# Changing a minibinder against a DUF4178 domain-containing protein

The target is a DUF4178 domain-containing protein from the Patescibacteria group.

Target sequence: MKIEDLLHHLKPGSQMNIHNKPFVFAGKAKITLDGGDVRYWLYEEDGGFLAVAPDAEELVLFHLLDEEIDPQGGMILHKGDEHEFSYEDAGVATGVDGGAAAEEGDRYSFSDYESDEGRVVRLITNENTGEIKAYEGTVVVEEDILASA

Starting binder sequence: MNYREILRDPNLTAEEKREKIIQIAAEFRRKIREEVAKFVAENGGSPSELSSSEEGHRRLQDFMSRWAEEVQGNPYLHTYIRQLQFILRPRQ

Co-folded model of the target and the binder:
């Protein structure tokens, strides 16, 4: 599935398969970063999301973690793998549709920690409420995403 | 082979594309760590001294110039360049 299709042709309840696992689209958040770049978080019903950076053609599939994650000195040890701090950014949710886990107008910051095996831990803070959610993600390419119709 | 060439290669499977992308990201993360470590060793400073010094800004610009072509269109390189800029930005 192409990025353009992901951004413009999904409706709540649309089904896809990613790495042979079902993804049921629930809602979309548009995050306008402080530098002006736009990110789209395409939420599934299970509380995870597909992160889309259209300008960079980047796709990362994130799953919601139930555990608290506490970085130590710029490092997270998760599932036996060391994840180093790699990136952080912040922005405002400038568009929210459907059942996205974001509130339009709220400010979000996130920090990424990466392993050499290609896993990413993302911590997302809603700066308006103080709520922190942790996610574990893996790189996805367009060929991984198969529409169920 | 750069990121966009990997994405567009008709001879690569999705798995092969992901593994090459992961390998490129890990290699550039290692290169960035080496550059920061080299600067600290040569100057006896800390990451915060790197972010507040004229020398730190100069080394960042030199690093960016050397990899400007590879940074274009590669989100993993772009991420690590932004991390280095964050470390090296002026403070206080």
């Amino acid at each position: 599935m192409k990025i353009e299709d992901l951004l413009h042709h999904l409706k709540p309840g649309s089904q896809m398969n990613i790495h042979n696992k079902p993804f049921v689209f629930a809602g979309k958040a548009k995050i306008t970063l402080d530098g002006g770049d736009v990110r789209y978080w395409l939420y599934e019903e299970d509380g995870g999301f597909l992160a889309v950076a259209p300008d960079a053609e980047e796709l990362v599939l994130f799953h919601l973690l139930d555990e608290e994650i506490d970085p130590q000195g710029g490092m997270i040890l998760h599932k036996g793998d060391e994840h180093e701090f790699s990136y952080e950014d912040a922005g405002v949710a400038t568009g929210v549709d459907g059942g996205a886990a974001a509130e339009e107008g709220d400010r979000y910051s996130f920090s990424d920690y990466e392993s050499d095996e290609g896993r990413v831990v993302r911590l997302i803070t809603n700066e308006n409420t103080g709520e922190i959610k942790a996610y574990e993600g893996t790189v996805v390419v367009e060929e991984d995403i198969l529409a169920s119709a | 082979m750069n990121y966009r060439e990997i994405l567009r290669d008709p001879n690569l499977t999705a798995e092969e594309k992901r593994e090459k992308i992961i390998q490129i990201a890990a290699e550039f993360r290692r290169k960035i760590r080496e550059e920061v470590a080299k600067f600290v060793a040569e100057n006896g400073g800390s990451p915060s001294e790197l972010s507040s010094s004229e020398e730190g800004h100069r080394r960042l610009q030199d690093f960016m110039s050397r990899w400007a072509e590879e940074v274009q269109g590669n989100p993993y390189l772009h991420t690590y360049i932004r991390q280095l800029q964050f470390i090296l930005r002026p403070r206080q």

All structures and binding effects described here are predicted by computation, and none has been measured.

## Lysine in place of Thr79

Q: Thr79, on the binder's fourth helix, rests against the target's Tyr87. What does lysine do there?

A: It is predicted to boost binding, and this candidate becomes the baseline. Lys79 keeps the Tyr87 contact and adds a salt bridge to the target's Glu58. Lysine probably fits because its hydrocarbon stem can lie along the ring while its charged tip reaches the acid. Elsewhere, the binder's Ile22, Tyr76 and Tyr80 gain contacts with the target's Val139, Glu58 and Glu114, respectively.

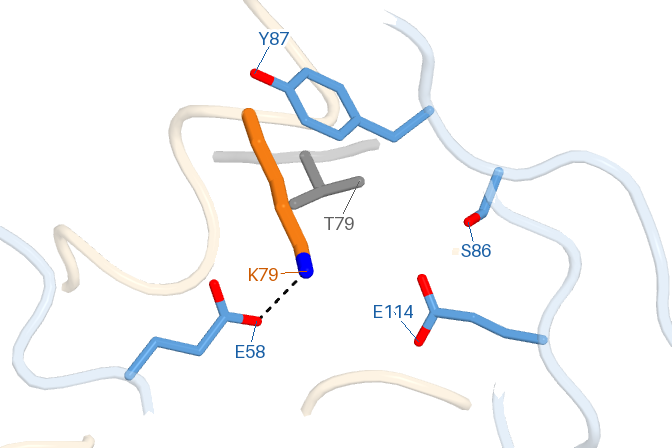
Lysine in place of Thr79 near the target's Glu58 and Tyr87, with the old side chain gray, the new one orange and target residues blue. In every panel, a dashed line is a polar contact in that particular model; the text follows the consensus of the predictions, so the two can differ.

## Leucine in place of Lys79

Q: The binder's Lys79 touches the target's Glu58 and Tyr87. How does leucine compare?

A: This candidate is a poorer predicted binder, so lysine stays. Leu79 only grazes the target's Arg39, Asp55 and Ala56, and the binder's Ile22 loses the target's Val139. The likely cost is the salt bridge, which a purely hydrophobic side chain cannot make.

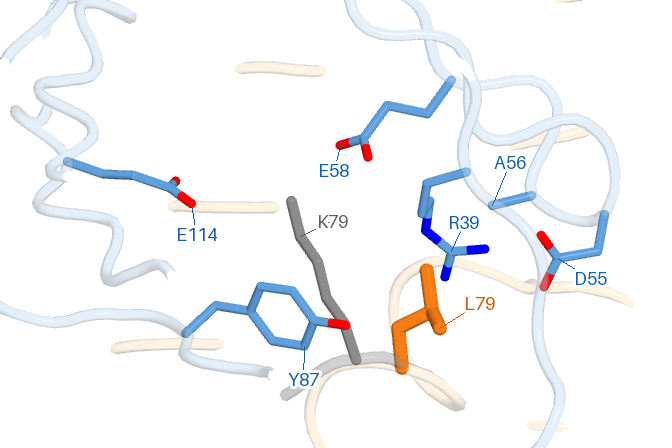
Leucine in place of Lys79, with target residues including Ala56, Glu58 and Tyr87.

## Tyrosine in place of Arg29

Q: Arg29, on the binder's second helix, forms salt bridges with the target's Glu114 and Asp116 and hydrogen-bonds to the backbone of Ser115. What if it becomes tyrosine?

A: The change is expected to reduce affinity and is dropped. Tyr29 hydrogen-bonds to the target's Phe85 backbone and touches Ser86, while the binder's Ala26 loses the target's Asp116. The new contacts apparently cannot replace a positive charge between acidic side chains.

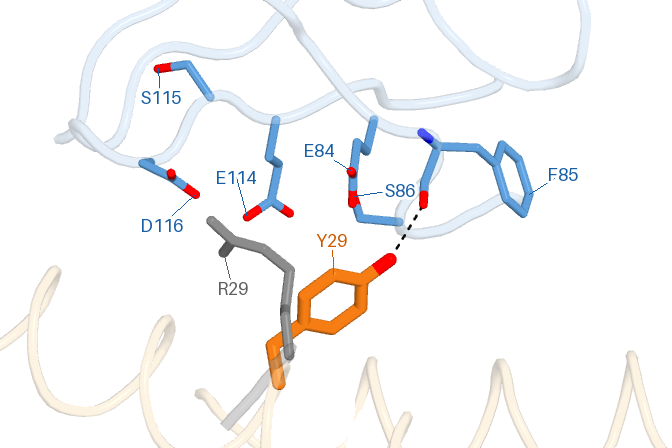
Tyrosine in place of Arg29, with the target's Phe85, Ser86, Glu114 and Asp116.

## Glutamine in place of Arg33

Q: One turn along the second helix, Arg33 forms a salt bridge with the target's Glu84. How does glutamine fare?

A: It is predicted to be neutral, and the baseline keeps arginine. Gln33 hydrogen-bonds to the same glutamate, which suggests that an uncharged polar partner is enough here.

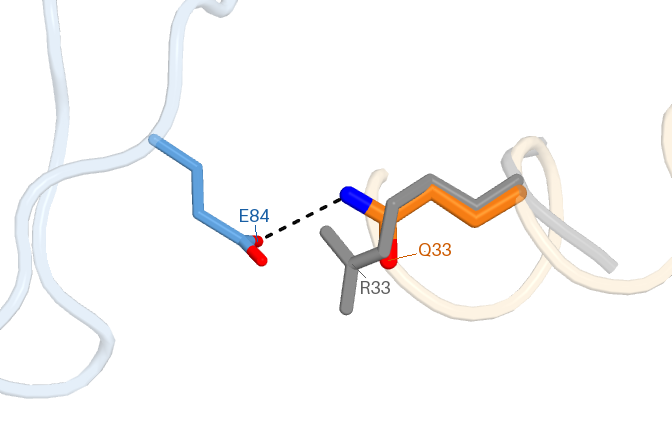
Glutamine in place of Arg33 beside the target's Glu84.

## Isoleucine in place of Arg18, phenylalanine in place of Tyr80

Q: The binder's Arg18 lies against the target's His19 and Val141 and pairs with Asp144. Its Tyr80 touches the target's Ser86 and hydrogen-bonds to Glu114. What happens with isoleucine at 18 and phenylalanine at 80?

A: The pair is predicted to diminish binding sharply and is discarded. The binder cannot be placed reliably, so its new contacts are unknown. Losing the arginine's charge, the tyrosine's hydroxyl or both could be responsible.

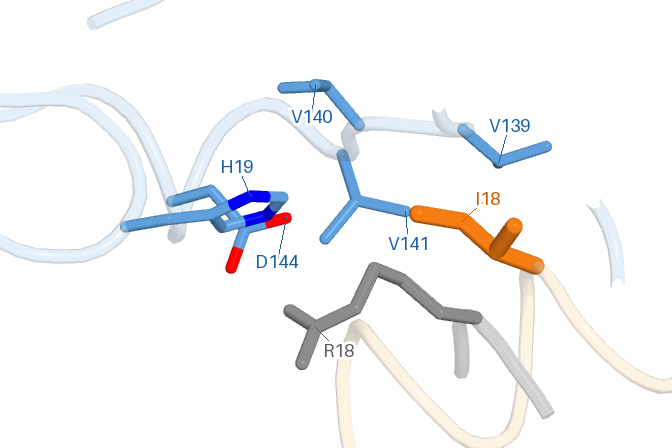
Isoleucine in place of Arg18, overlaid on the baseline's pose near the target's His19, Val141 and Asp144.

## Glutamate in place of Gln83

Q: Gln83, on the binder's fourth helix, just brushes the target's Phe85 and Glu88. What does glutamate do?

A: Predicted binding is about the same, and glutamine stays. Glu83 settles against the target's Phe85 and Tyr87 but brings its negative charge close to Glu88. Closer packing and repulsion may cancel out.

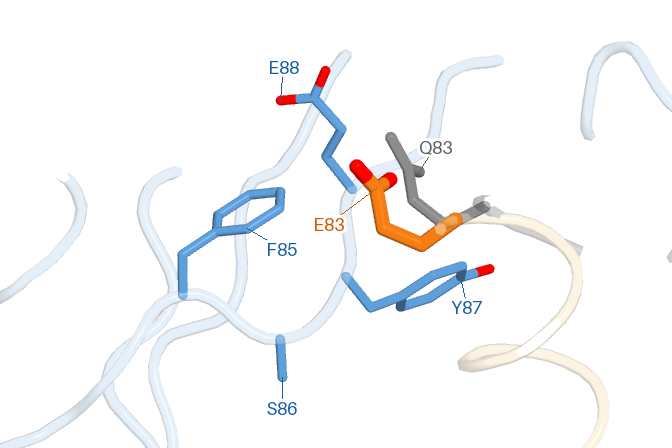
Glutamate in place of Gln83, with the target's Phe85, Tyr87 and Glu88.

## Tyrosine in place of Lys79

Q: The binder's Lys79 pairs with the target's Glu58 and leans on Tyr87. What follows if it becomes tyrosine?

A: Affinity is expected to fall, so the baseline stands. Tyr79 still touches the target's Tyr87 and hydrogen-bonds to Glu58, though the binder's Ile22 loses the target's Val139. Lysine outperforms threonine, leucine and tyrosine, which points to positive charge as its advantage.

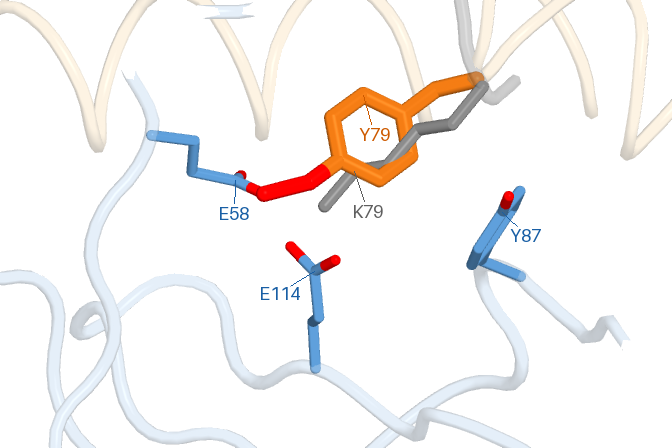
Tyrosine in place of Lys79, with the target's Glu58, Tyr87 and Glu114.

## Histidine in place of Tyr80

Q: The binder's Tyr80 lies against the target's Ser86 and Glu114, hydrogen-bonding to the latter. How does histidine compare?

A: It makes a poorer predicted binder and is not kept. His80 hardly reaches either residue, probably because it is shorter. The binder's Lys79 gains a salt bridge to the target's Glu114, but that does not rescue the candidate, and the contact between binder Ile22 and target Val139 disappears.

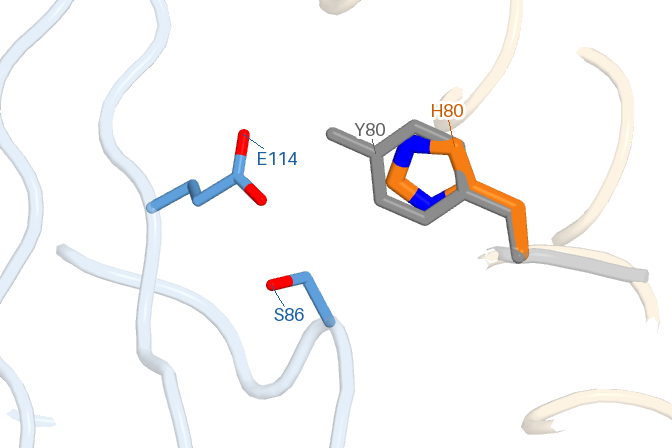
Histidine in place of Tyr80 near the target's Ser86 and Glu114.

## Leucine in place of Arg30

Q: Arg30, on the binder's second helix, forms a salt bridge with the target's Asp116. What is the effect of leucine?

A: The change is predicted to be neutral, and arginine is retained. Leu30 makes no lasting contact with the target. The bridge seems dispensable, perhaps because the binder's Arg29 already pairs with that aspartate.

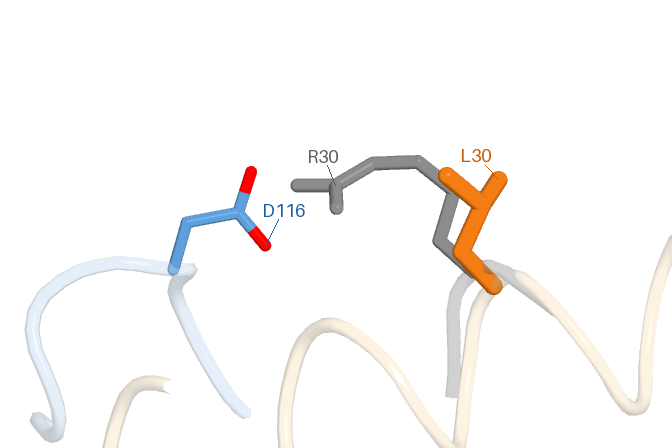
Leucine in place of Arg30 near the target's Asp116.

## Isoleucine in place of Arg29, aspartate in place of Pro75

Q: The binder's Arg29 engages the target's Glu114, Ser115 and Asp116, while Pro75, on the fourth helix, rests on the target's Ala56. What do isoleucine at 29 and aspartate at 75 do together?

A: They are predicted to be deleterious, and neither is kept. Ile29 only skims the target's Glu114, and Asp75 sits loosely by the target's Asp55 and Ala56. The binder's Ile22 and Ala26 also lose contacts. Removing a positive charge and adding a negative one could each hurt on this acidic surface.

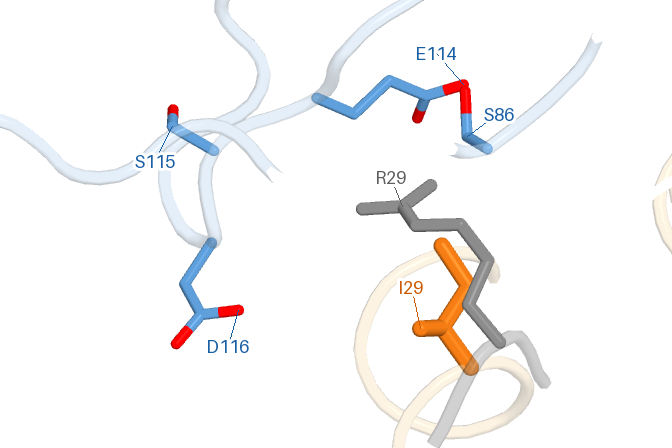
Isoleucine in place of Arg29, with the target's Glu114, Ser115 and Asp116.

## Histidine in place of Arg4, aspartate in place of Lys17

Q: Arg4, on the binder's first helix, pairs with the target's Glu57 and hydrogen-bonds to the Asp55 backbone. Lys17, on the second, pairs with the target's Glu143. What about histidine at 4 and aspartate at 17?

A: Expected affinity drops steeply, and the baseline is unchanged. No dependable arrangement of the complex emerges. Histidine is mostly uncharged at neutral pH and aspartate could repel Glu143, so either may disrupt charge pairing, but their effects cannot be separated.

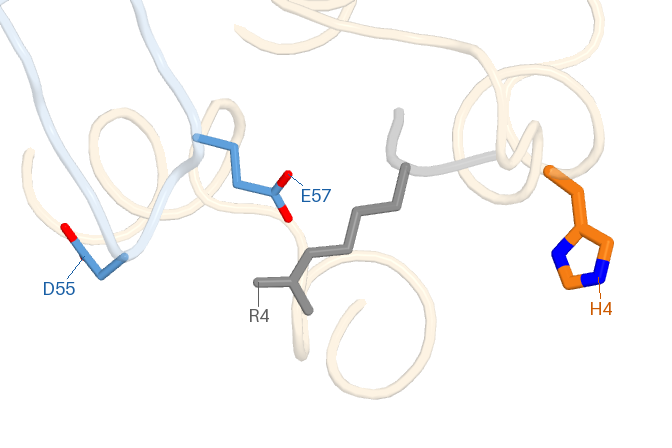
Histidine in place of Arg4, overlaid on the baseline's pose near the target's Asp55 and Glu57.

## Glutamine in place of Tyr76

Q: Tyr76, on the binder's fourth helix, presses against the target's Glu58. How does glutamine fare?

A: It is expected to enhance affinity, and the candidate becomes the baseline, now carrying Gln76 and Lys79. Gln76 has only glancing contact with the target's Ala56 and Glu58, while the binder's Ile21 newly meets the target's Val139. The local contacts do not explain the gain, though shedding a bulky ring may let the helices seat better.

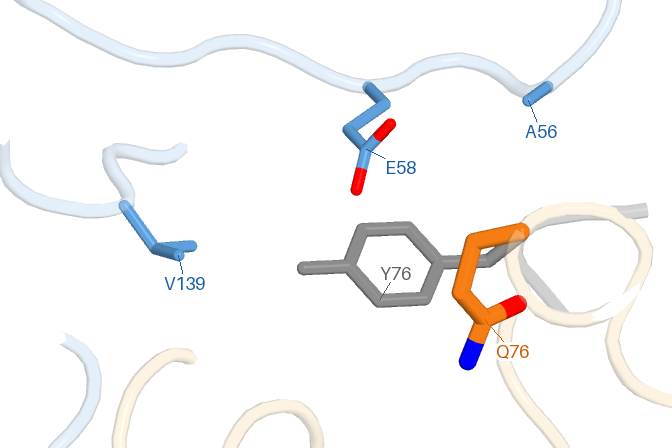
Glutamine in place of Tyr76, with the target's Ala56, Glu58 and Val139.

## Alanine in place of His78

Q: His78, also on the binder's fourth helix, has no persistent contact with the target. What happens with alanine?

A: The result is a poorer predicted binder, so histidine stays. Ala78 does not engage the target either, and the contacts offer no explanation. Histidine may help support the binder's own structure.

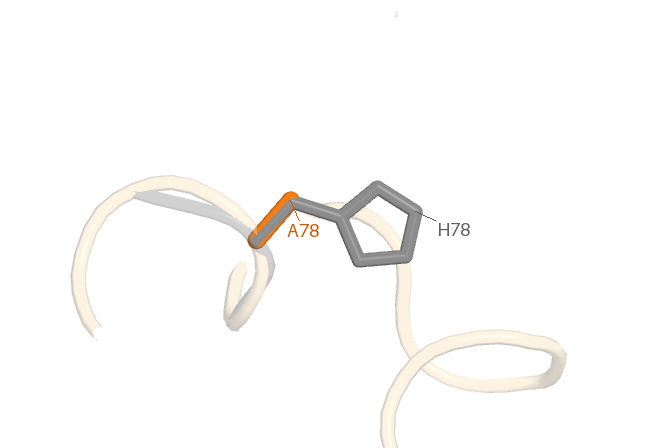
Alanine in place of His78, with no target residue near enough to be drawn.

## Threonine in place of Lys79, arginine in place of Gln83

Q: The binder's Lys79 touches the target's Glu58 and Tyr87. Its Gln83 now lies against the target's Phe85 and Tyr87 and hydrogen-bonds to the Glu88 backbone. What do threonine at 79 and arginine at 83 bring?

A: Together they are predicted to be strongly deleterious and are dropped. Thr79 keeps Tyr87 but gives up Glu58, while Arg83 pairs with the target's Glu84 and hydrogen-bonds to the Phe85 backbone. The binder's Arg82 gains a bridge to the target's Asp89, but its Ile21 and Ile22 both leave the target's Val139. Losing lysine probably contributes, as the first candidate suggests; arginine's share is unknown.

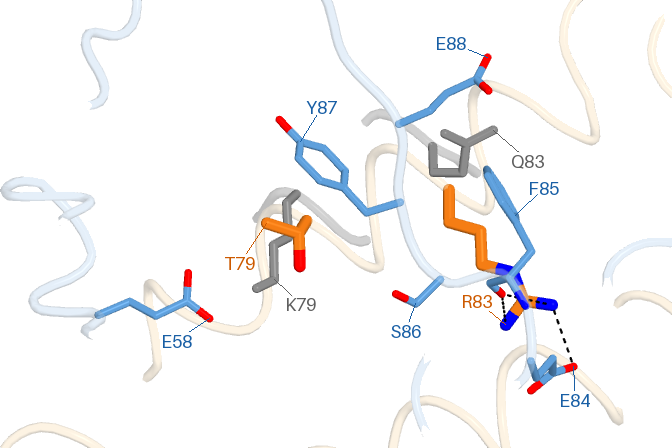
Threonine in place of Lys79 and arginine in place of Gln83, with the target's Glu58, Glu84, Phe85 and Tyr87.

## Arginine in place of Ala26, leucine in place of Lys79

Q: Ala26, on the binder's second helix, touches the target's Asp116, and Lys79 meets the target's Glu58 and Tyr87. What results from arginine at 26 and leucine at 79?

A: This is a much poorer predicted binder, and the baseline holds. Arg26 hydrogen-bonds to the Asp116 backbone without forming a salt bridge, and Leu79 retains only Tyr87. The binder's Arg82 and Gln83 gain contacts while its Tyr3, Arg18 and Ile21 lose some, suggesting a shifted fit. Leucine alone was unfavorable on an earlier baseline, so arginine cannot take all the blame.

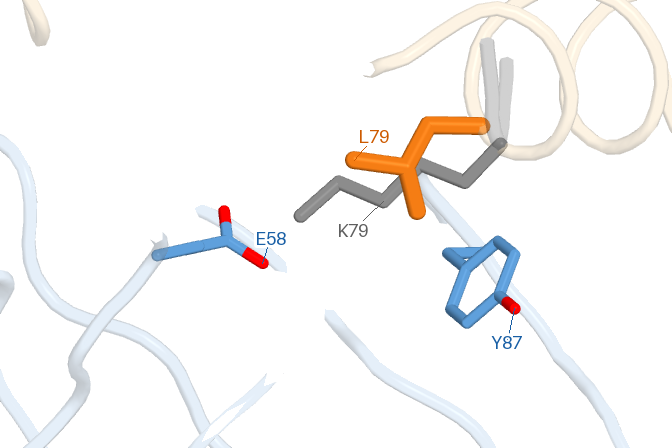
Leucine in place of Lys79, with the target's Glu58 and Tyr87.

## Isoleucine in place of Arg29, glutamate in place of Tyr80

Q: The binder's Arg29 and Tyr80 converge on the target's Glu114, through a salt bridge and a hydrogen bond respectively. What if they become isoleucine and glutamate?

A: Binding is predicted to diminish greatly, and both changes are set aside. The complex is too uncertain for its contacts to be read. Plausibly, Glu114 loses these partners and faces a like charge instead, although neither change is tested alone.

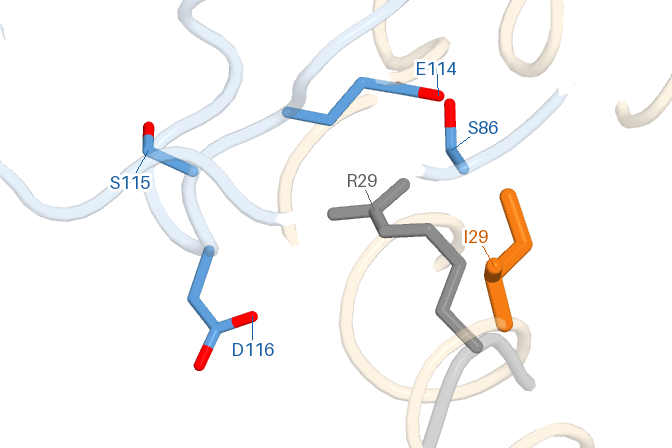
Isoleucine in place of Arg29, overlaid on the baseline's pose near the target's Glu114, Ser115 and Asp116.

## Arginine in place of Tyr3, glutamate in place of Ala41

Q: Tyr3, on the binder's first helix, lies against the target's Glu57 and hydrogen-bonds to its backbone. Ala41, on the second helix, makes no regular target contact. How do arginine at 3 and glutamate at 41 fare?

A: The pair is predicted to be beneficial and joins the baseline. Arg3 hydrogen-bonds to the backbone of the target's Ala56 and Glu57, while Glu41 stays clear of the target. Arginine's hydrogen-bond donors and positive charge may suit this acidic stretch, but the credit belongs to the pair.

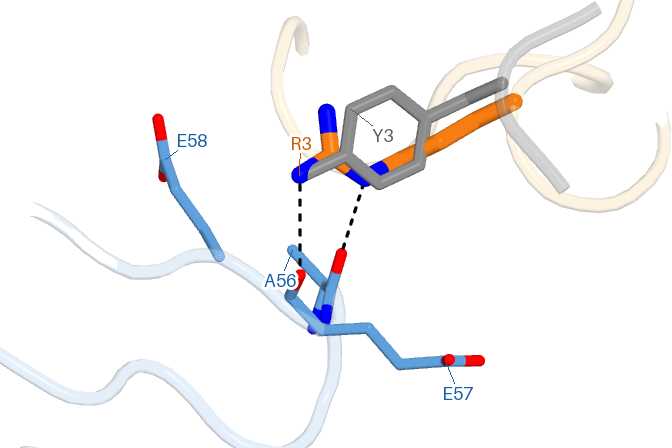
Arginine in place of Tyr3, with the target's Ala56, Glu57 and Glu58.

## The final design

The best design carries Arg3, Glu41, Gln76 and Lys79. It is a far better predicted binder than the starting design, and its interface is modelled with confidence.

Final binder sequence: MNRREILRDPNLTAEEKREKIIQIAAEFRRKIREEVAKFVEENGGSPSELSSSEEGHRRLQDFMSRWAEEVQGNPQLHKYIRQLQFILRPRQ

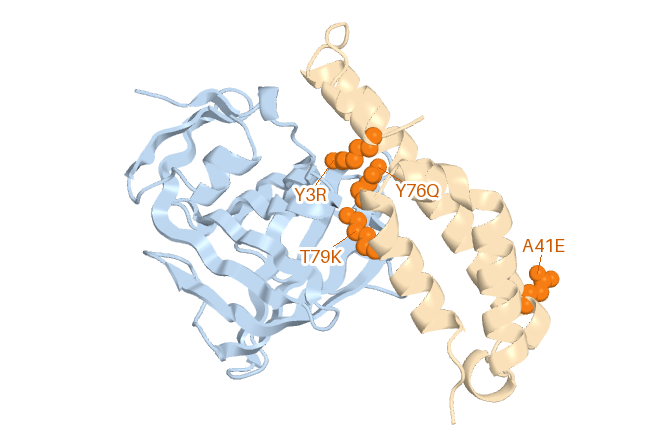
The final complex, with the target pale blue, the binder pale orange and side chains that differ from the start shown as orange spheres.

## What this target wants from a binder

The predictions favor positive side chains placed against particular acids on the target. The clearest cases are binder Lys79, which spans target Tyr87 and Glu58, and binder Arg29, which reaches target Glu114. Binder position 80 does best with a tyrosine that hydrogen-bonds to that same glutamate.

The binder's Arg4 and Arg8 pair with target Glu57, with Arg3 holding the nearby backbone, while its Lys17 and Arg18 pair with target Glu143 and Asp144. These look worth keeping, though none is tested singly. The binder's hydrophobic Ile21 and Ile22 cover target Val139, a contact that thins in many poorer candidates. Glutamine is favored over tyrosine at binder position 76, and histidine over alanine at 78, for reasons the contacts leave open.

Not every salt bridge appears essential: the binder tolerates leucine at 30 and glutamine at 33, as well as glutamate at 83. The predictions argue against uncharged replacements at 29 and 79, a shorter ring at 80 and, more tentatively, acidic side chains at 17, 75 and 80.